Q: Which surface of the target does this minibinder cover?

A: It covers a helical patch near the start of the target sequence, where small and greasy side chains lie beside positively charged ones. The target is methylated-DNA--protein-cysteine methyltransferase from Sordariomycetes, possibly just one domain of it. All structures and binding effects here are predicted, not measured.

Q: The target sequence is: MQAQLLRLIAQSQRTPFEKRVWAALCQVPRGRVTTYGLLSAHLGTSPRAVGNALRRNPFAPQVPCHRVVATGGALGGFKGSWPRDGEGITIAEKRSLLRAEGGRVDGRGRVLGTVWSGFE

The starting binder is: SKKEYENSRKILPVYKKLVTLLIDYKLSPEIKKKINELLDYIDKNFERFAKMPDEEFKKLLKELEKKYKEIEELVKAQ

Predicted structure:
């Protein structure tokens, strides 16, 4: 049950901001993607702050940080970089997860289709 | 079953509201305990609640919502 995942987020010893980012991520449906811009706008913060929280996600892939892409569908982090210094997933893992969920990725590694923006 | 889906769908909003309190607020240990005890109760009984007859289920939902409101008031008074 997805609600139990939200409870695990709430119980973690992480910052309130990180928890809000990860809880919002849980709204992005399987097979869909959103952007750093849309998620950060929903949360009232910057795309860079969102990117930092995504790299620290200890609940990947159940908390779906892989469903957040750059404008234009690029899989890298904000400004095209996806650093390995955090707890998140690699770009290769992100691509594999998106394809497994039915997402389409073009020959340049960009995710195709319209972005999801239905945050509550 | 269809009944189980419908009942489960109606429980989830209260559950999510309780978890949101844990995420959004700085809470005393006593309030955190109350919230976690109610979440434990829902988790442990989820299948039974999903299968409840309609009359019992309506009473359950009213009780859960009342408990949520009591906790919400404690959070606001904190």
């Amino acid at each position: 049950m997805q609600a139990q995942l939200l409870r695990l987020i709430a119980q973690s010893q992480r910052t309130p901001f990180e928890k809000r980012v990860w809880a919002a991520l849980c709204q992005v449906p399987r097979g869909r993607v959103t952007t750093y811009g849309l998620l950060s706008a929903h949360l009232g913060t910057s795309p860079r702050a969102v990117g930092n929280a995504l790299r620290r996600n200890p609940f990947a892939p159940q908390v779906p940080c892989h469903r957040v892409v750059a404008t234009g569908g690029a899989l890298g982090g904000f400004k095209g970089s996806w650093p390995r210094d955090g707890e998140g997933i690699t770009i290769a893992e992100k691509r594999s997860l998106l394809r497994a969920e039915g997402g389409r990725v073009d020959g340049r590694g960009r995710v195709l289709g319209t972005v999801w923006s239905g945050f509550e | 079953s269809k009944k189980e889906y419908e009942n489960s769908r109606k429980i989830l909003p209260v559950y999510k509201k309780l978890v949101t309190l844990l995420i959004d607020y700085k809470l005393s240990p006593e309030i955190k305990k109350k919230i976690n005890e109610l979440l434990d109760y829902i988790d442990k009984n989820f299948e039974r609640f999903a299968k409840m007859p309609d009359e019992e289920f309506k009473k359950l939902l009213k009780e859960l919502e009342k408990k949520y409101k009591e906790i919400e008031e404690l959070v606001k008074a904190q």

How do they meet?

A: The binder's first helix lies against target Met1, Ala3, Leu6, Arg7, Ala10, Lys19 and Arg20. Its second helix gathers several side chains around target Arg7. Each candidate is made from the running best and compared with it, beginning with this design.

Q: What does D40G do?

A: Binder Asp40, on the second helix, forms a salt bridge with target Arg7. With glycine there, predicted binding is greatly reduced, and the binder has no reliable placement. Glycine removes the negative charge and may also loosen the helix.

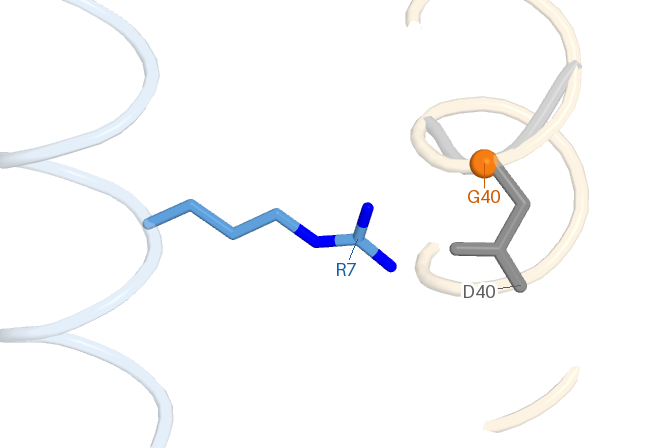
D40G beside target Arg7, with the old side chain gray, the new one orange and target residues blue. Dashes in these pictures mark polar contacts in a single prediction; the discussion ignores those that don't recur across predictions.

Q: And D40W, at the same position?

A: This trades the same salt bridge for a large aromatic ring, and it ranks far worse. No trustworthy complex emerges. Since both a tiny and a bulky replacement fail, the lost carboxylate is the likely common cause.

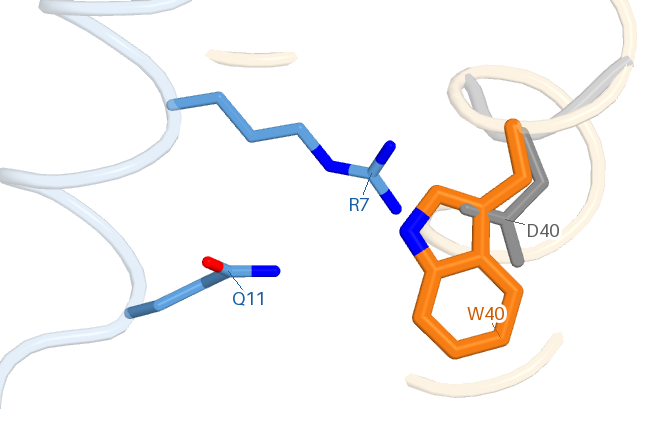
D40W with target Arg7 and Gln11.

Q: How does N36D+L60I fare?

A: Binder Asn36, on the second helix, hydrogen-bonds to target Arg7, including through backbone, while Leu60 on the third helix has no lasting target contact. Predicted binding is essentially unchanged, so the starting design stays. Asp36 keeps the backbone bond and forms a salt bridge with Arg7, and binder Asp43 gains a hydrogen bond to target Gln4. Perhaps another acid adds little to an arginine already paired with binder Asp40 and Asp43.

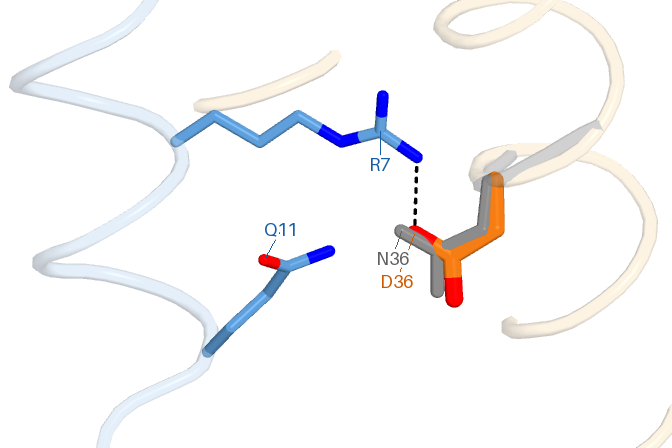
N36D with target Arg7 and Gln11.

Q: What about K76N?

A: Binder Lys76 sits on the third helix, with no regular partner on the target. The candidate ranks about the same and is not kept. Asn76 finds no partner either, which fits that result.

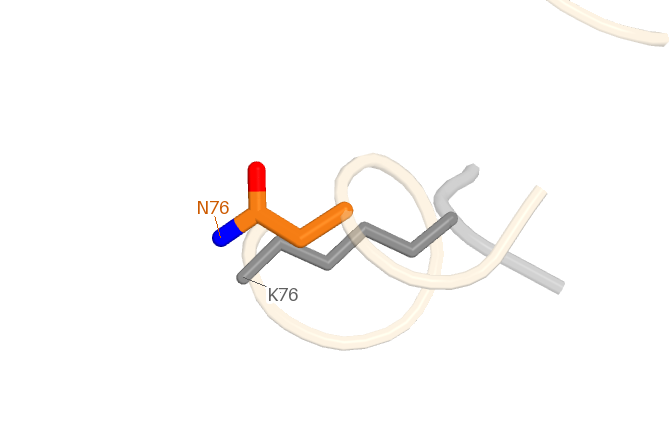
K76N, with no target residue near enough to draw.

Q: What happens with L12F+L39F?

A: Binder Leu12, on the first helix, rests against target Met1, and Leu39, on the second, against target Arg7. Computed binding goes up, and this becomes the running best. Phe12 reaches target Leu6 as well as Met1, while Phe39 stays on Arg7. Binder Asp24 gains a salt bridge to target Arg20, and binder Asn36 a hydrogen bond to target Gln11. Binder Lys16, Val19 and Ile23 lose their packing on target Leu6, Arg7 and Arg20, respectively. An aromatic face can suit arginine, but neither mutation can be credited alone.

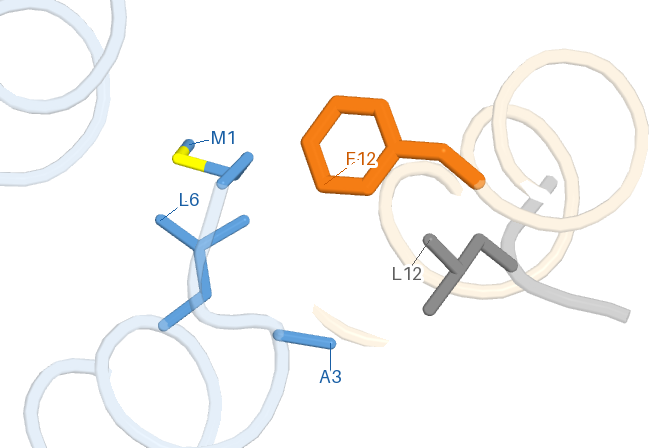
L12F with target Met1, Ala3 and Leu6.

Q: From there, what does F39H+D43N do?

A: Both binder residues engage target Arg7, Phe39 by packing and Asp43 by a salt bridge. The candidate is far inferior by the score, with no dependable bound position. A smaller, more polar ring and a neutralized acid could each weaken the hold on the arginine.

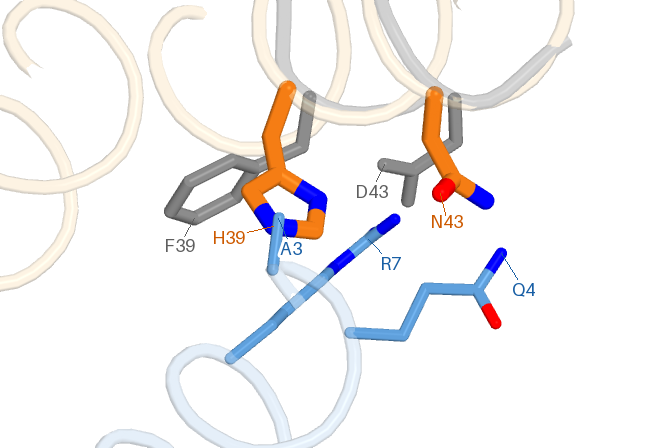
F39H+D43N with target Ala3, Gln4 and Arg7.

Q: What about V19Y?

A: Binder Val19, on the first helix, nestles against target Leu6. Computed binding goes down sharply, and the binder's placement becomes uncertain. Tyrosine is probably too large for a spot where the two proteins come close together.

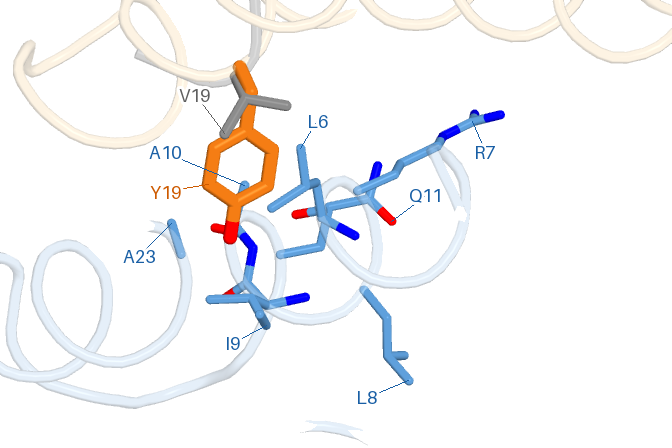
V19Y among target residues including Leu6, Arg7, Ala10 and Ala23.

Q: How does D24R+F39H compare?

A: Binder Asp24 pairs with target Arg20, and binder Phe39 lies along target Arg7. This candidate ranks far worse and yields no credible complex. Arg24 would plausibly repel Arg20, but F39H also appears in an earlier failed pair, so the charge reversal may not be responsible.

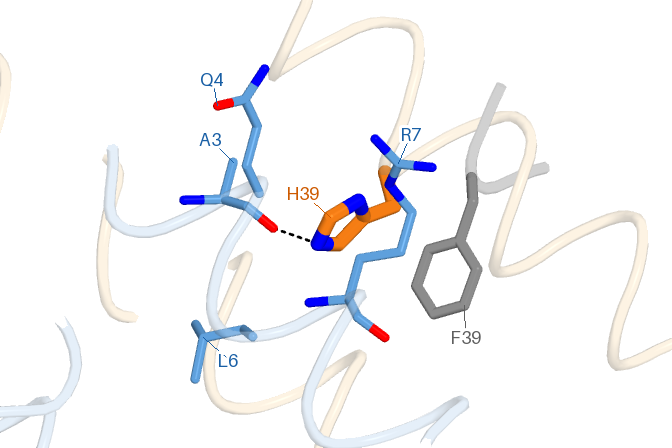
F39H with target Ala3, Gln4, Leu6 and Arg7.

Q: And N36W+F39E?

A: Binder Asn36 now hydrogen-bonds to target Arg7 and Gln11, next to the Phe39 contact with Arg7. Predicted binding is heavily reduced, and new contacts cannot be read reliably. Glutamate might be expected to suit arginine, yet any attraction apparently fails to offset losing the ring, replacing the hydrogen-bonding amide with bulk, or both.

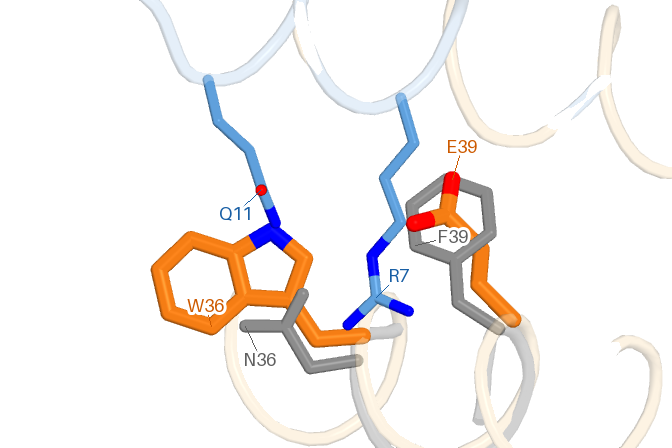
N36W+F39E with target Arg7 and Gln11.

Q: What does K16F do?

A: Binder Lys16, on the first helix, only grazes target Glu120 in the running best. The mutation ranks far worse, leaving the binding arrangement unresolved. That faint contact does not explain so large a drop, though a rigid ring may fit poorly where flexible lysine can bend toward water.

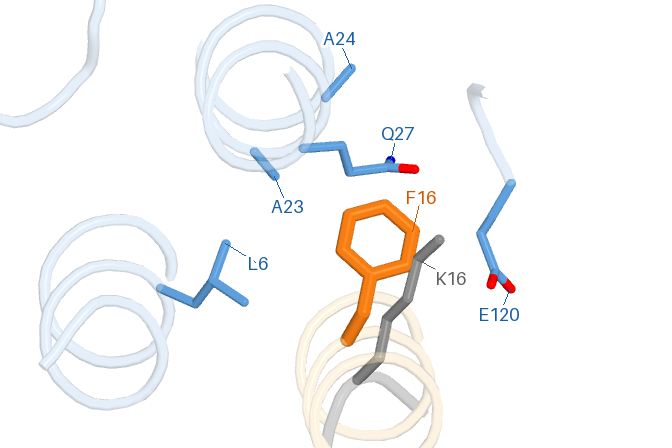
K16F with target Leu6, Ala23, Ala24, Gln27 and Glu120.

Q: How about N36E+F39I?

A: This again alters binder Asn36, bonded to target Arg7 and Gln11, and binder Phe39, set against Arg7. Computed binding goes down steeply, with no convincing fit to the target. Aspartate at 36 and leucine at 39 are tolerated in earlier designs, so glutamate's extra length or isoleucine's branching near the backbone may be the trouble.

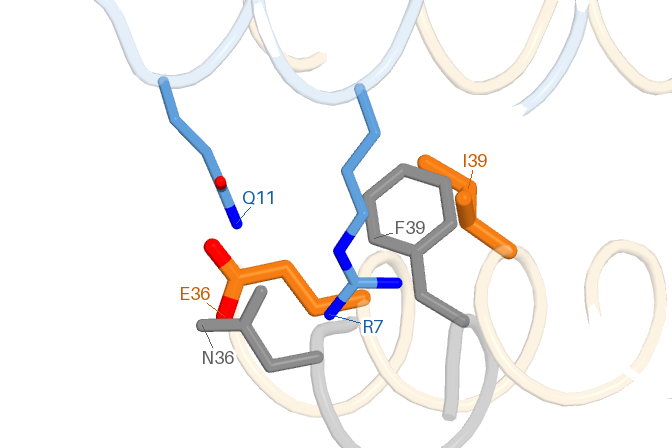
N36E+F39I with target Arg7 and Gln11.

Q: What does K76N do on the present running best?

A: Binder Lys76 still has no persistent target contact. This time predicted binding is improved, and the mutation joins L12F+L39F in the running best. Asn76 also stays off the target, so contacts do not explain the gain. Given its neutral showing earlier, the effect may depend on the surrounding sequence or reflect variation in the predictions.

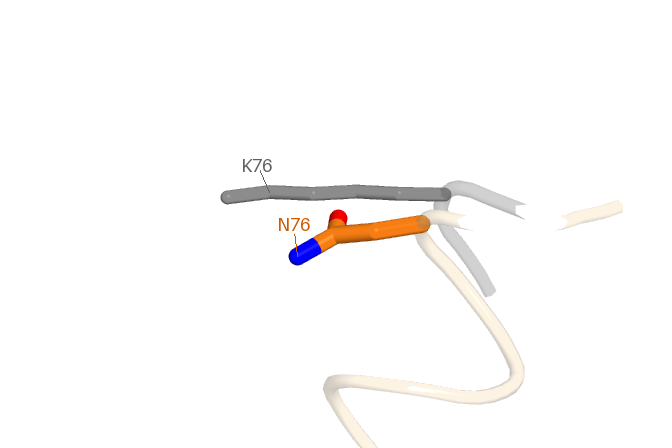
K76N, with no target residue within drawing range.

Q: What happens with V19M?

A: Methionine replaces the binder valine that touches target Leu6. The result is far inferior by the score, and no clear docking emerges. Methionine is hydrophobic and flexible, so its failure alongside tyrosine suggests that this position has room only for something short.

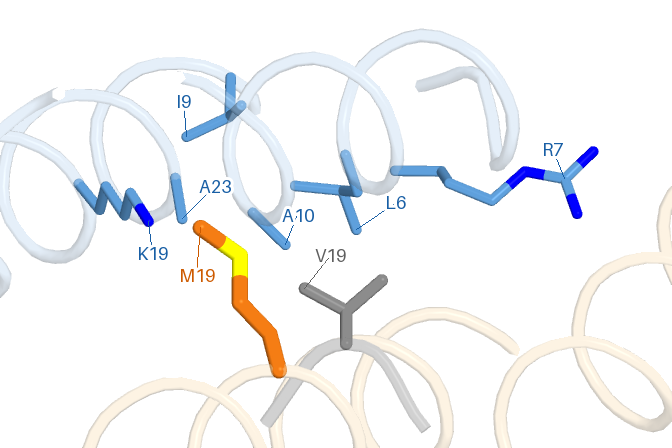
V19M among target residues including Leu6, Ala10, Lys19 and Ala23.

Q: And L22N+D24Q?

A: On the binder's first helix, Leu22 covers target Ala10 and Asp24 pairs with target Arg20. Predicted binding is strongly reduced, without a reliable bound structure. The amides give up both a greasy contact and a charge pair, and either loss could matter.

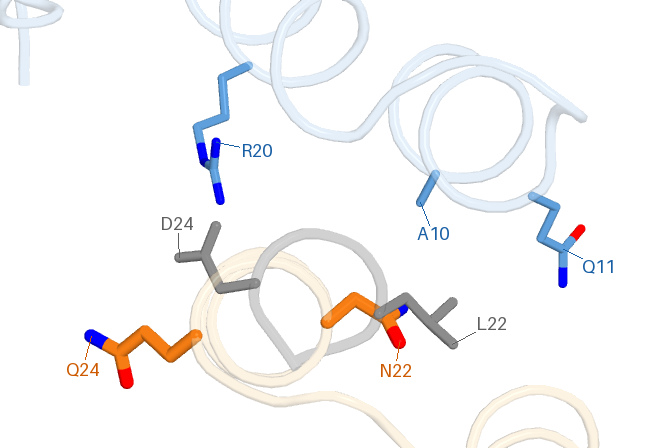
L22N+D24Q with target Ala10, Gln11 and Arg20.

Q: How does L22F+D40G do?

A: Binder Leu22 touches target Ala10, and binder Asp40 bridges to target Arg7. The pair ranks far worse, and where the binder sits is unclear. D40G alone is very damaging in the starting design and could account for this, so little can be inferred about Phe22.

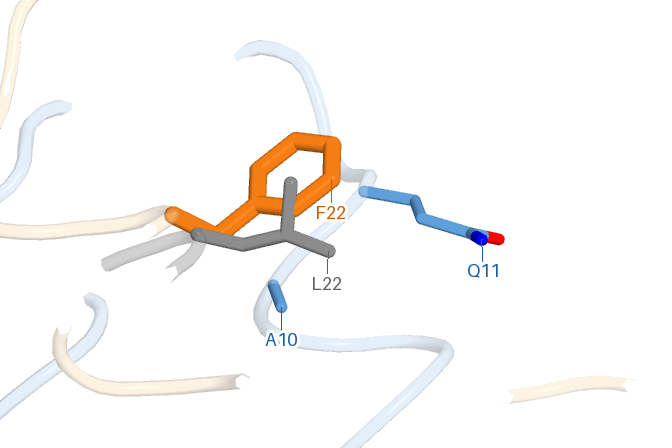
L22F with target Ala10 and Gln11.

Q: What about N36L+D40Y?

A: In the running best, binder Asn36 hydrogen-bonds to target Gln11, and binder Asp40 keeps its bridge to target Arg7. Computed binding goes far down, with no well-defined complex. Leucine cannot make that hydrogen bond and tyrosine lacks the charge, so lost polar pairing is a likely cause, as with the other Asp40 replacements.

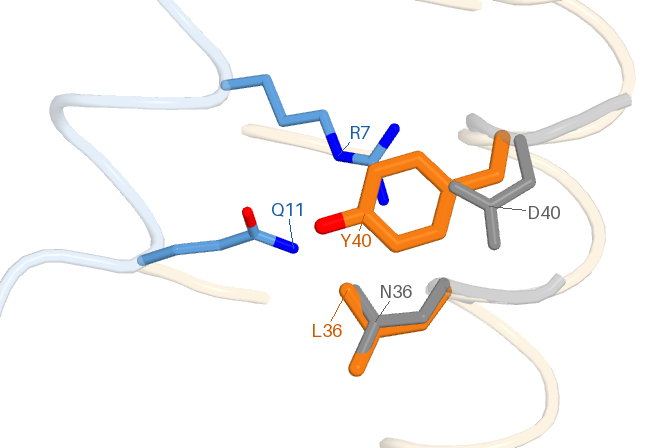
N36L+D40Y with target Arg7 and Gln11.

Q: What does F12M do?

A: Binder Phe12 now lies against target Gln2, Ala3 and Leu6. The candidate is superior by the score and becomes the running best. Met12 touches only Ala3, while binder Lys16 regains its packing on target Leu6. A slimmer, flexible side chain may let the neighboring residues settle better, even though it touches less itself.

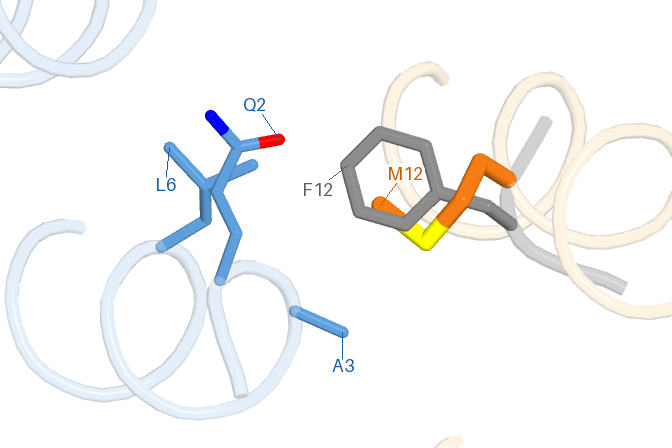
F12M with target Gln2, Ala3 and Leu6.

Q: Which design is best overall?

A: The one carrying L12M+L39F+K76N relative to the start. It ranks far better than the starting design, and its interface is predicted with confidence. Its sequence is: SKKEYENSRKIMPVYKKLVTLLIDYKLSPEIKKKINELFDYIDKNFERFAKMPDEEFKKLLKELEKKYKEIEELVNAQ

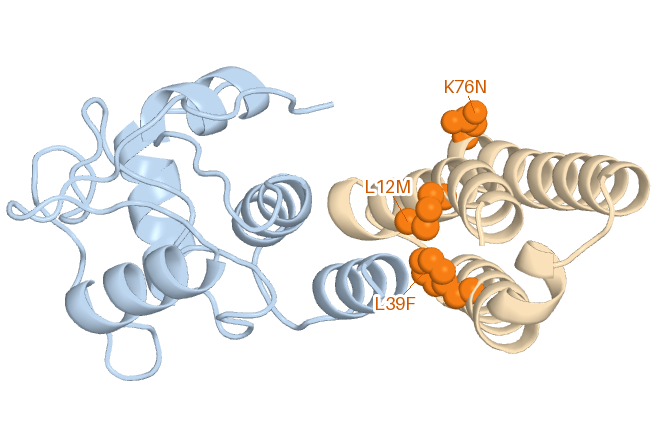
The whole final complex, with the target pale blue, the binder pale orange and side chains that differ from the start as orange spheres.

Q: What does this target want from a binder?

A: The predictions favor surrounding target Arg7 with acids at binder positions 40 and 43 and aromatic rings from Tyr15 and Phe39. The case for Asp40 is the most direct, while Phe39 earns its place only as part of a pair. A short polar residue suits binder position 36, near target Gln11, and binder Asp24 supplies an acid for target Arg20.

Along the binder's first helix, they favor close nonpolar packing: Met12 on target Ala3, the chain of Lys16 and compact Val19 on target Leu6, and Leu22 and Ile23 on target Ala10, with Ile23 also reaching target Pro16 and Lys19.

They disfavor removing the acid at binder position 40, enlarging Val19 or putting phenylalanine at 16. Polar residues at 22 or 39, larger ones at 36, and losing the acids at 24 or 43 also look risky, although that evidence comes only from combined mutations.